# Fitting a nanobody to a plasmid stabilization protein

How do you cover exposed hydrophobic side chains while also satisfying the charges and polar groups around them? That is the problem posed by our target, a bacterial plasmid stabilization protein. Its site spans helices and a strand, with phenylalanine rings close to acidic, basic and amide side chains.

Here is the target: MIIEFLDEAEQELFEAAYWYESKEAGLGIRFRNEIFHILNRIIDDPLLWRERTGGYRRVNCLIFPYFVPFFIRGNKIIIAAIAHDHRKPGYWKSRA

And here is our starting nanobody: EVQLVESGGGLVQAGGSLRLSCVASGITSGIIVMAWYRQPPGNERDWVATILTRRSDYADSVKGRFTVSRDNAKNTLYLQMNSLEPEDTATYYCWDYLNKIWGQGTLVTVSS

Modelled complex:
């Protein structure tokens, strides 16, 4: 299967990483690396993560207050957002 | 089978430029999350740059001097290195985060 990063999701990743880096040197790099680890977990077994109301799946960050909502569309895994836990629930759903 | 092959390394004088290439073959998913690392002689591998579909980020030591880019039609990642310094001497590797594979590396030697 193929991972596709939506532009908004990629923007959110880089914005969050820059914000964390501004708080502590190296923290933004750690944030990005956790997101990339989550992408590896998703591609290794995309169906491990239960489908939720609205047809999406998600993986929570272990340390950071973020999660990665994604959709499966044919042979594509669409990364819809790098979403902060406190943003409006489901704000990414119109993107897919 | 996924393979990454780096090229473009060589001997260059300080202040010079080189362009490295990383050609990916056997890729079924494309080159989505890629990075350049470098390993100075006798030292650990250090992160240089990361590129996603449209955005990139750089280590502080190379910002403004190095530019990463990609050509998806050729499955090729590039590293343009300008204003090279002796401290840039290293073996340069490309890394594919999703396939978890390293290239073989290409040696860059910067002389003073």

All the structures and binding effects we discuss are computed predictions rather than measurements. Residues are numbered sequentially along each chain, without an antibody numbering scheme.

At the outset, the nanobody's CDR2 loop sets Leu52 among target Phe5, Phe14 and Phe36. Its Arg54 and Arg55 pair with target Asp7, and its Asp57 with target Arg32. From CDR3, Tyr97, Leu98 and Lys100 reach the surface around target Phe36, Leu39 and Asn40. Each step makes one or more swaps in the running best and is judged against it.

## Step 1: L52S and R54F

We begin with L52S and R54F in CDR2, and predicted affinity is far lower. Leu52 had nestled among three target phenylalanines, while Arg54 formed a salt bridge with target Asp7. The variant cannot be placed reliably. It gives up both hydrophobic bulk and a positive charge, and either loss could be responsible.

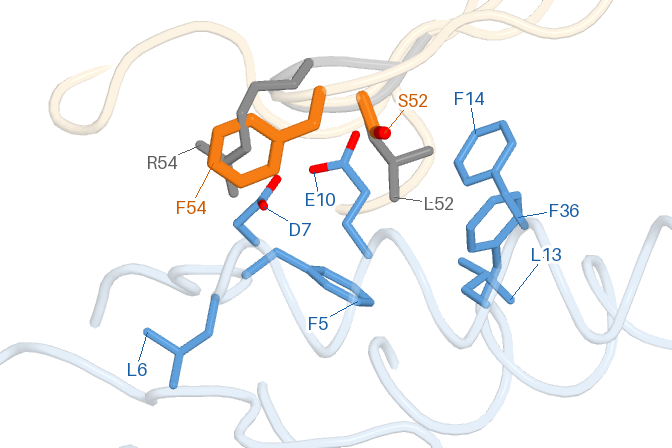
L52S and R54F are laid onto the earlier pose near target Phe5, Asp7, Phe14 and Phe36, with old side chains gray, new ones orange and target residues blue. The close-ups each come from a single predicted structure, whose polar contacts are dashed; the text counts only contacts that most of the models share.

## Step 2: S56T

The CDR2 swap S56T is expected to reduce affinity sharply. Ser56 only grazes target Phe14, and threonine adds just a methyl group, yet no dependable binding arrangement emerges. The contacts do not explain so large an effect.

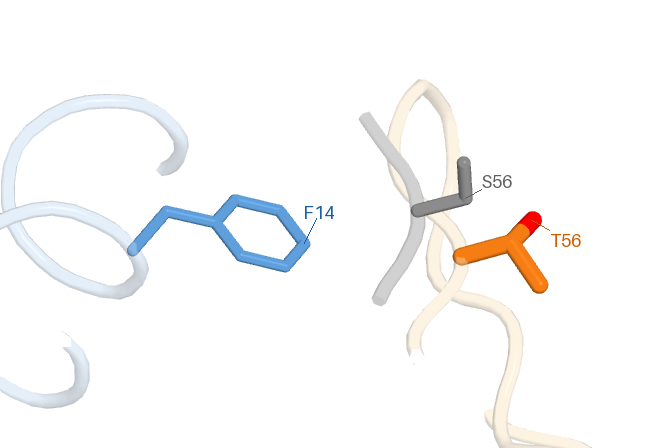
S56T is shown beside target Phe14.

## Step 3: T28V and Y97T

Pairing T28V in CDR1 with Y97T in CDR3 scores far below the running best. Thr28 was at the fringe, near target Ile2, whereas Tyr97 lay against target Phe36. Losing that aromatic contact is a plausible cause, but the variant's placement is uncertain and the swaps are not separated.

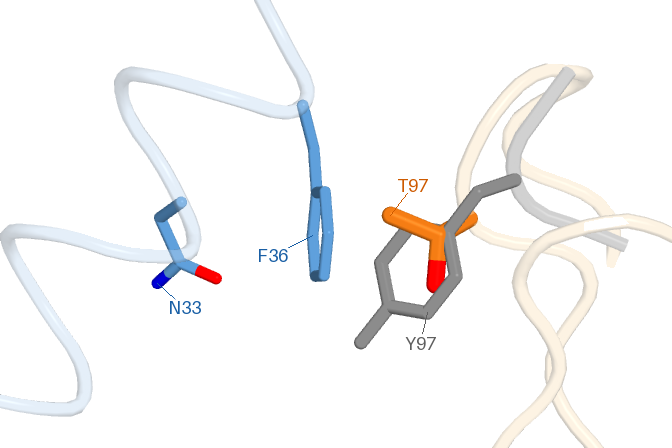
Y97T appears with target Asn33 and Phe36.

## Step 4: Y97N and K100S

With Y97N and K100S, both in CDR3, predicted binding is reduced. Asn97 still meets target Phe36 and adds a backbone hydrogen bond to target Asn40, which nanobody Leu98 now touches too. Ser100, however, hardly reaches Asn40, where lysine had rested. The new contacts apparently cannot make up for shrinking two large side chains.

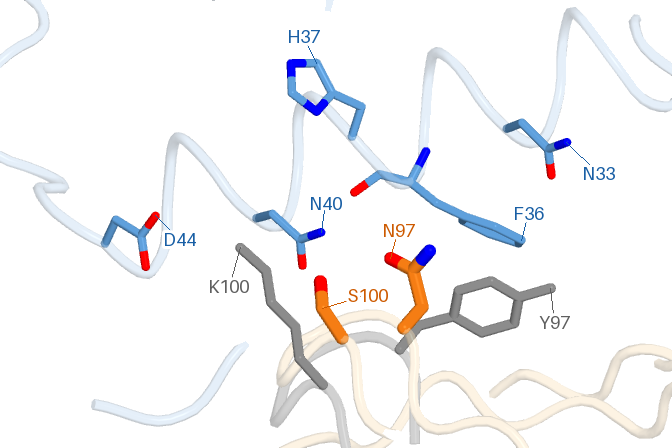
Y97N and K100S are drawn with target Asn33, Phe36, His37 and Asn40.

## Step 5: S29P and L98V

Next come S29P in CDR1 and L98V in CDR3, and predicted affinity falls steeply. Ser29 skimmed the target's N-terminus, and Leu98 lay against target Ile3 and Leu39. Proline restricts the backbone and valine shortens the reach, so either might disturb the fit, though we have no reliable complex to inspect. The starting design remains the running best.

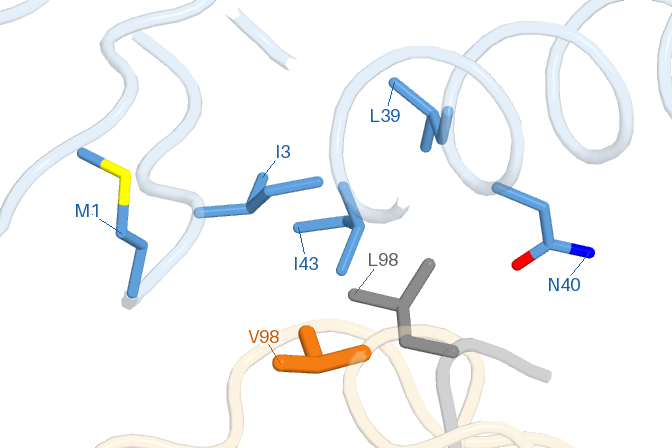
L98V is seen near target Ile3, Leu39 and Asn40.

## Step 6: I32N

The CDR1 swap I32N is expected to enhance affinity. Isoleucine made only glancing contact with target Ile3, but asparagine hydrogen bonds to that residue's backbone. An exposed strand offers polar backbone groups even where its side chains are greasy, which probably explains why an amide suits this spot.

Elsewhere, nanobody Thr53 gains a hydrogen bond to the backbone of target Phe5, Asp57 one to target Tyr18, and Leu98 a backbone hydrogen bond to target Asn40. Nanobody Arg54 loses its salt bridge to target Asp7. We carry Asn32 forward.

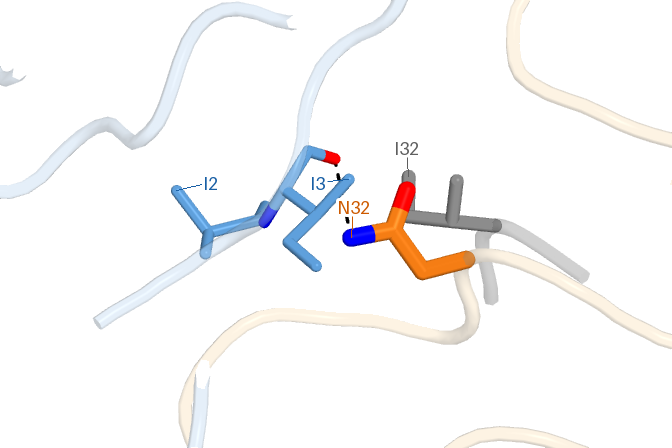
I32N is shown alongside target Ile2 and Ile3.

## Step 7: S56T

We try S56T again, now with Asn32 present, and predicted binding is improved. Threonine brushes target Phe14 just as serine did, and nanobody Asp57 loses its hydrogen bond to target Tyr18, so the contacts offer no clear reason. Notice that the same swap has gone opposite ways in two backgrounds. Thr56 joins the running best.

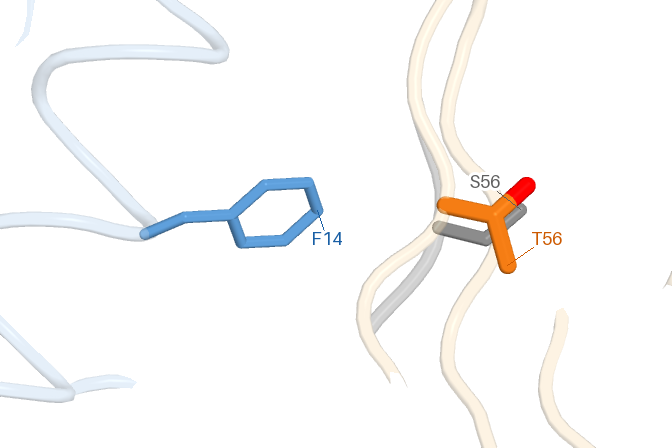
S56T appears next to target Phe14.

## Step 8: T53V

For T53V in CDR2, predicted affinity is much lower. Thr53 had a hydrogen bond to the backbone of target Phe5 and a backbone hydrogen bond to target Glu10. Valine has nearly the same shape but no hydroxyl, and the variant finds no convincing placement. The missing hydroxyl may be part of the reason.

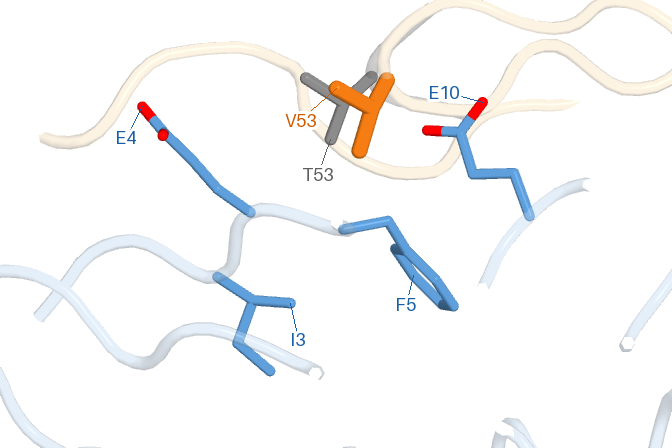
T53V is laid onto the earlier pose near target Ile3, Glu4, Phe5 and Glu10.

## Step 9: L98I

The CDR3 swap L98I leaves predicted binding essentially unchanged. Isoleucine keeps the contact with target Leu39 and the backbone hydrogen bond to target Asn40, while trading target Ile3 for Ile43. This hydrophobic patch seems to accept either isomer. The running best keeps leucine.

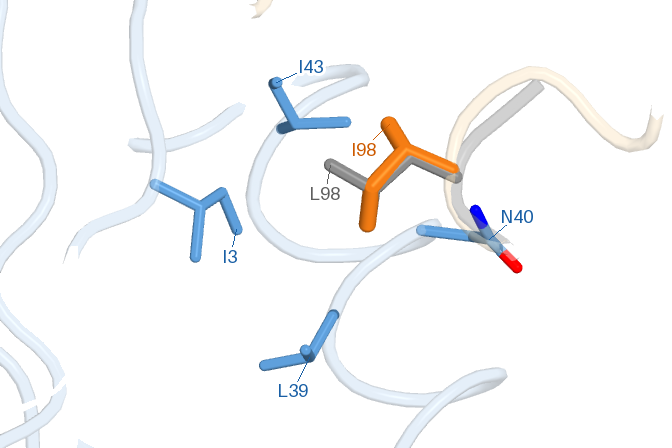
L98I is drawn among target Ile3, Leu39, Asn40 and Ile43.

## Step 10: S29A, V33Y and T53I

Together, S29A and V33Y in CDR1 and T53I in CDR2 score below the running best. Ala29 settles against target Ile2, which serine only skimmed. Where Val33 touched target Phe36, tyrosine also reaches target Ile3 and Phe5 and hydrogen bonds to their backbones.

There is a price, though. Nanobody positions 32 and 53 lose their own hydrogen bonds to that strand, Thr50 leaves target Phe36, and Leu52 leaves target Phe5. The bulky tyrosine may be displacing its neighbors, but we cannot assign it the blame alone.

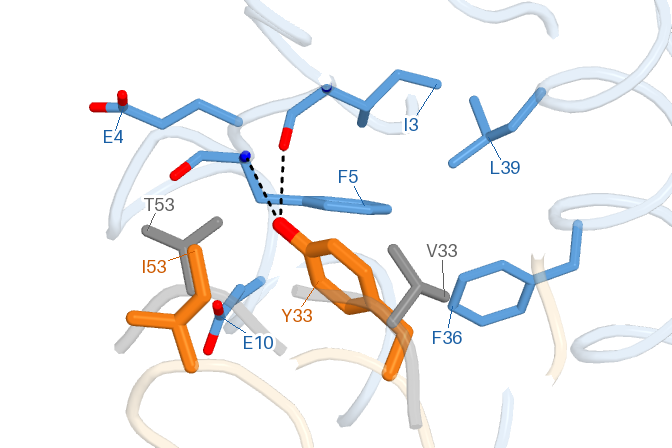
V33Y and T53I are shown with target Ile3, Phe5, Glu10 and Phe36.

## Step 11: T50L and L52V

Now take T50L and L52V in CDR2: predicted affinity is higher. Leu50 keeps threonine's contact with target Phe36 and extends to target Arg32. Val52, though smaller than leucine, still touches target Phe5, Glu10, Phe14 and Phe36. Nanobody Arg54 gains salt bridges to target Asp7 and Glu10, while Thr53 loses its hydrogen bonds to the target. Redistributing hydrophobic bulk may seat the loop better, and both swaps go forward as a pair.

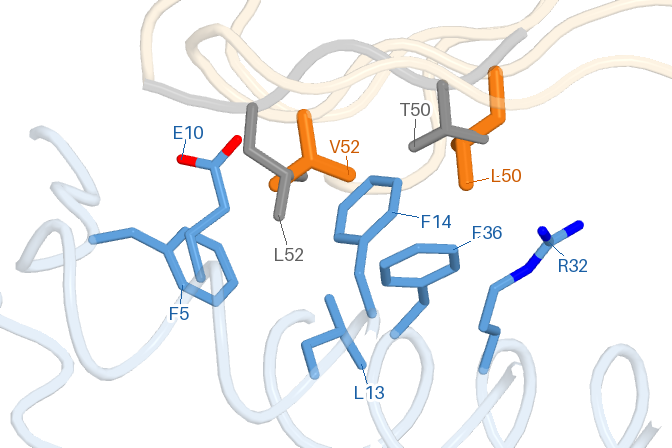
T50L and L52V appear with target Phe5, Glu10, Phe14, Arg32 and Phe36.

## Step 12: L50I and Y97F

Combining L50I in CDR2 with Y97F in CDR3 is expected to reduce affinity greatly. Ile50 retains target Phe36 but lets go of target Arg32. Phe97 stays on Phe36 and adds a backbone hydrogen bond to target Asn40. Farther off, nanobody Val52 loses contact with target Glu10, and Arg54 and Arg55 lose interactions with target Asp7. Moving a branch point and removing a hydroxyl look conservative, yet together they appear to loosen CDR2.

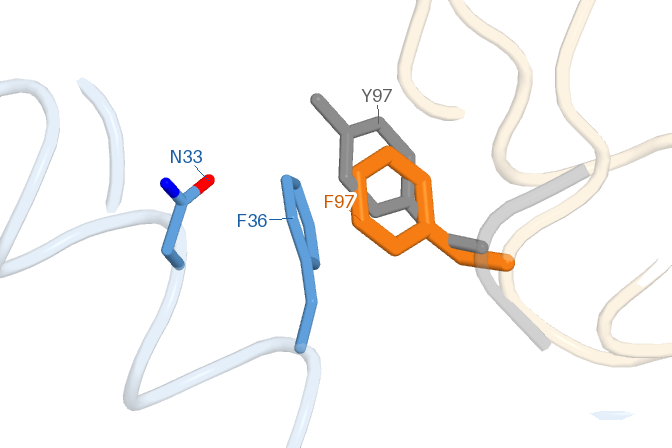
Y97F is seen beside target Asn33 and Phe36.

## Step 13: N32Q and Y97G

After N32Q in CDR1 and Y97G in CDR3, predicted binding is strongly reduced. Glutamine, one methylene longer, loses the hydrogen bond to the backbone of target Ile3 and finds no lasting partner. Glycine leaves little of tyrosine's contact with target Phe36. The nanobody shifts, and its Val52 also parts from Phe36, as we might expect if two supports had been removed.

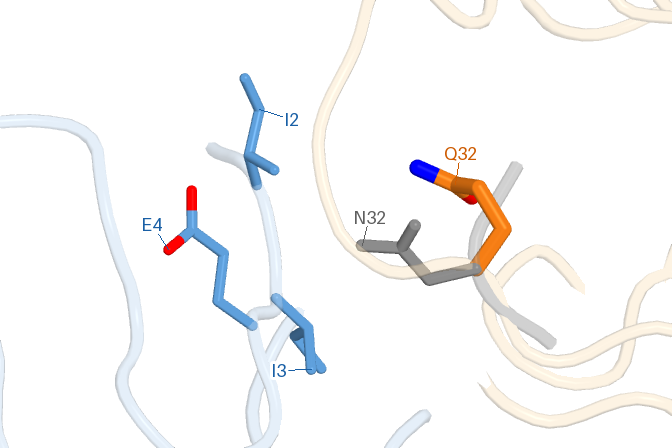
N32Q is drawn with target Ile2, Ile3 and Glu4.

## Step 14: T53V

We return to T53V, now alongside Leu50 and Val52, and it scores below the running best. Here Thr53 only brushes target Phe5 and Glu10, and valine actually makes closer contact with Phe5. No hydrogen bond to the target is lost this time, so the contacts leave the decline unexplained.

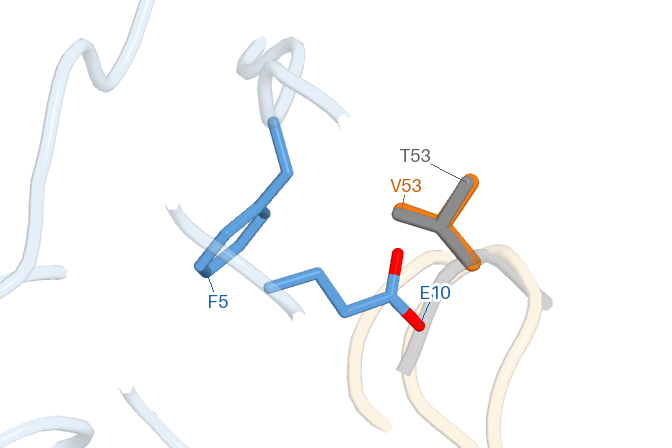
T53V is shown near target Phe5 and Glu10.

## Step 15: V33P, T53M and T56S

With V33P in CDR1 and T53M and T56S in CDR2, predicted binding is improved. Pro33 keeps valine's contact with target Phe36, and position 56 stays peripheral. Met53 lies against target Phe5 and Glu10 and restores the backbone hydrogen bond to Glu10. Its long, flexible chain may fit where branched valine and isoleucine do not, although methionine is never tested alone.

Meanwhile, the backbone hydrogen bond to target Asn40 passes from nanobody Leu98 to Tyr97, and Asn32 loses its bond to target Ile3. We keep all three swaps.

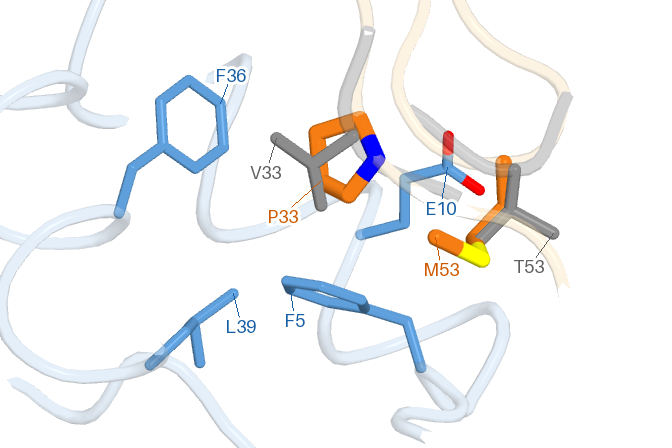
V33P and T53M appear with target Phe5, Glu10, Phe36 and Leu39.

## Step 16: K100D

Predicted affinity is far lower with K100D in CDR3. Lys100 had rested against target Asn40, and the aspartate variant has no well-defined placement. The swap both shortens the side chain and reverses its charge. Since lysine made no salt bridge to the target, lost reach may matter as much as charge.

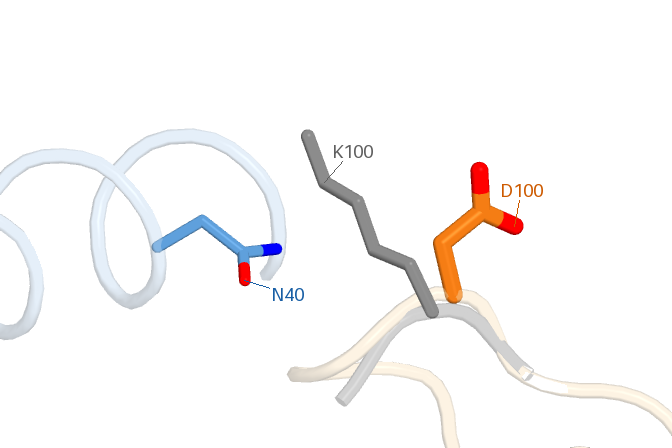
K100D is laid onto the earlier pose beside target Asn40.

## Step 17: Y97N

On its own, the CDR3 swap Y97N scores far below the running best. Tyr97 had contacted target Phe36 and made a backbone hydrogen bond to target Asn40; with asparagine, the complex becomes uncertain. This isolates position 97 and suggests that a small amide cannot stand in for tyrosine's broad ring.

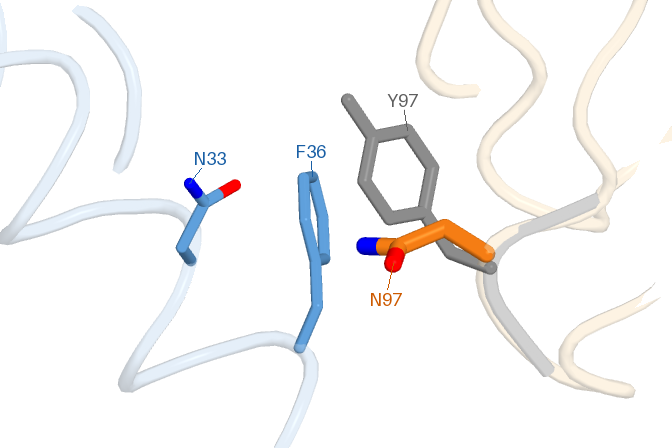
Y97N is laid onto the earlier pose near target Asn33 and Phe36.

## Step 18: L98S

The neighboring swap, L98S, is expected to reduce affinity by a wide margin. Leucine spanned target Ile3 and Leu39, whereas serine merely grazes target Asn40. Recall that isoleucine is tolerated here. The likely requirement is a hydrophobic side chain large enough to cover the patch.

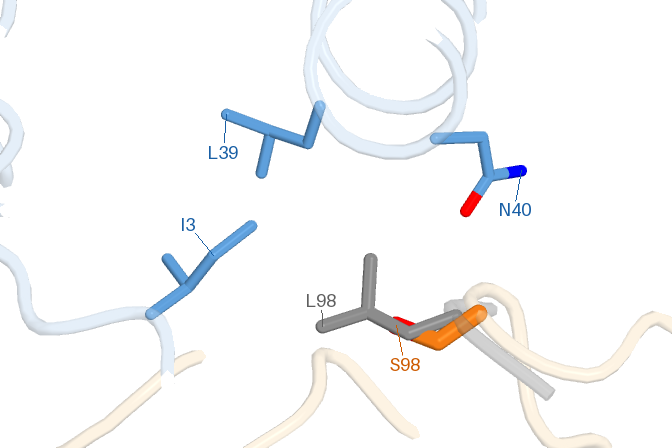
L98S is drawn with target Ile3, Leu39 and Asn40.

## Step 19: G30M, V52F and D57L

With G30M in CDR1 and V52F and D57L in CDR2, predicted binding is greatly reduced. Gly30 had scarcely met target Ile2. Val52 was enclosed by target Phe5, Glu10, Leu13, Phe14 and Phe36, where phenylalanine may be too large. Asp57 touched target Phe14 and Tyr18 and made a salt bridge with target Arg32, which leucine cannot do. Without a trustworthy placement or separate swaps, these remain candidate causes.

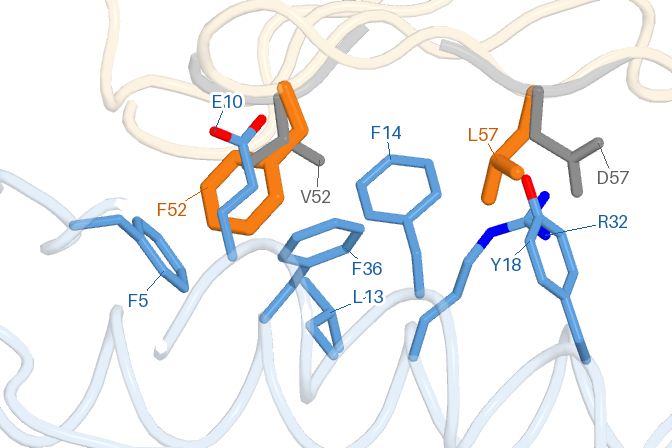
V52F and D57L are laid onto the earlier pose among target Phe5, Phe14, Tyr18, Arg32 and Phe36.

## What this target wants

The overall best is the design from step 15. It carries I32N, V33P, T50L, L52V and T53M, with position 56 back to serine. Its interface is modelled with confidence, and its predicted affinity is far higher than that of the starting nanobody.

Here is its sequence: EVQLVESGGGLVQAGGSLRLSCVASGITSGINPMAWYRQPPGNERDWVALIVMRRSDYADSVKGRFTVSRDNAKNTLYLQMNSLEPEDTATYYCWDYLNKIWGQGTLVTVSS

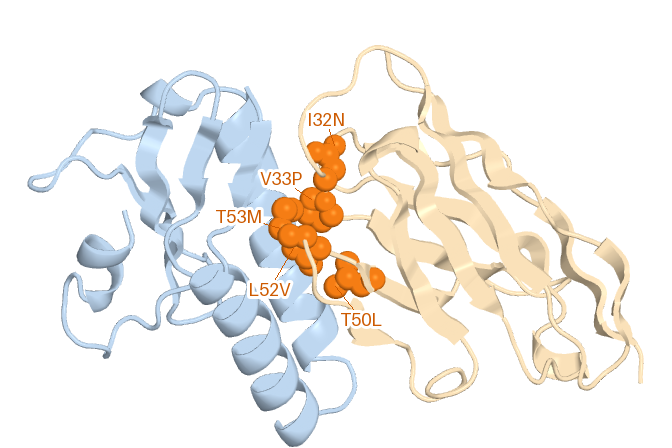
The whole final complex shows the target in pale blue and the nanobody in pale orange, with side chains that differ from the start as orange spheres.

At the center, the predictions favor a closely fitted hydrophobic surface over target Phe5, Phe14 and Phe36. The nanobody supplies it with compact Pro33 and Val52 and longer Leu50 and Met53, choices supported in combination. Framework Trp47 extends the cover to target Ile29 and Arg32.

Around that center, they favor complementary charges: nanobody Arg54 and Arg55 facing target Asp7 and Glu10, and nanobody Asp57 facing target Arg32. Asparagine is the favored residue at nanobody position 32, although its hydrogen bond to the strand does not persist in the final model. In CDR3, the preference is for tyrosine at 97 against target Phe36, leucine or isoleucine at 98 against target Leu39, and lysine at 100 against target Asn40.

The predictions argue against shrinking those CDR3 side chains, and against valine at 53. Less directly, they warn against large aromatics at 33 or 52 and against replacing the salt-bridging residues with hydrophobic ones. Even a conservative swap at the fringe, as position 56 shows, has to be judged in the design that will carry it.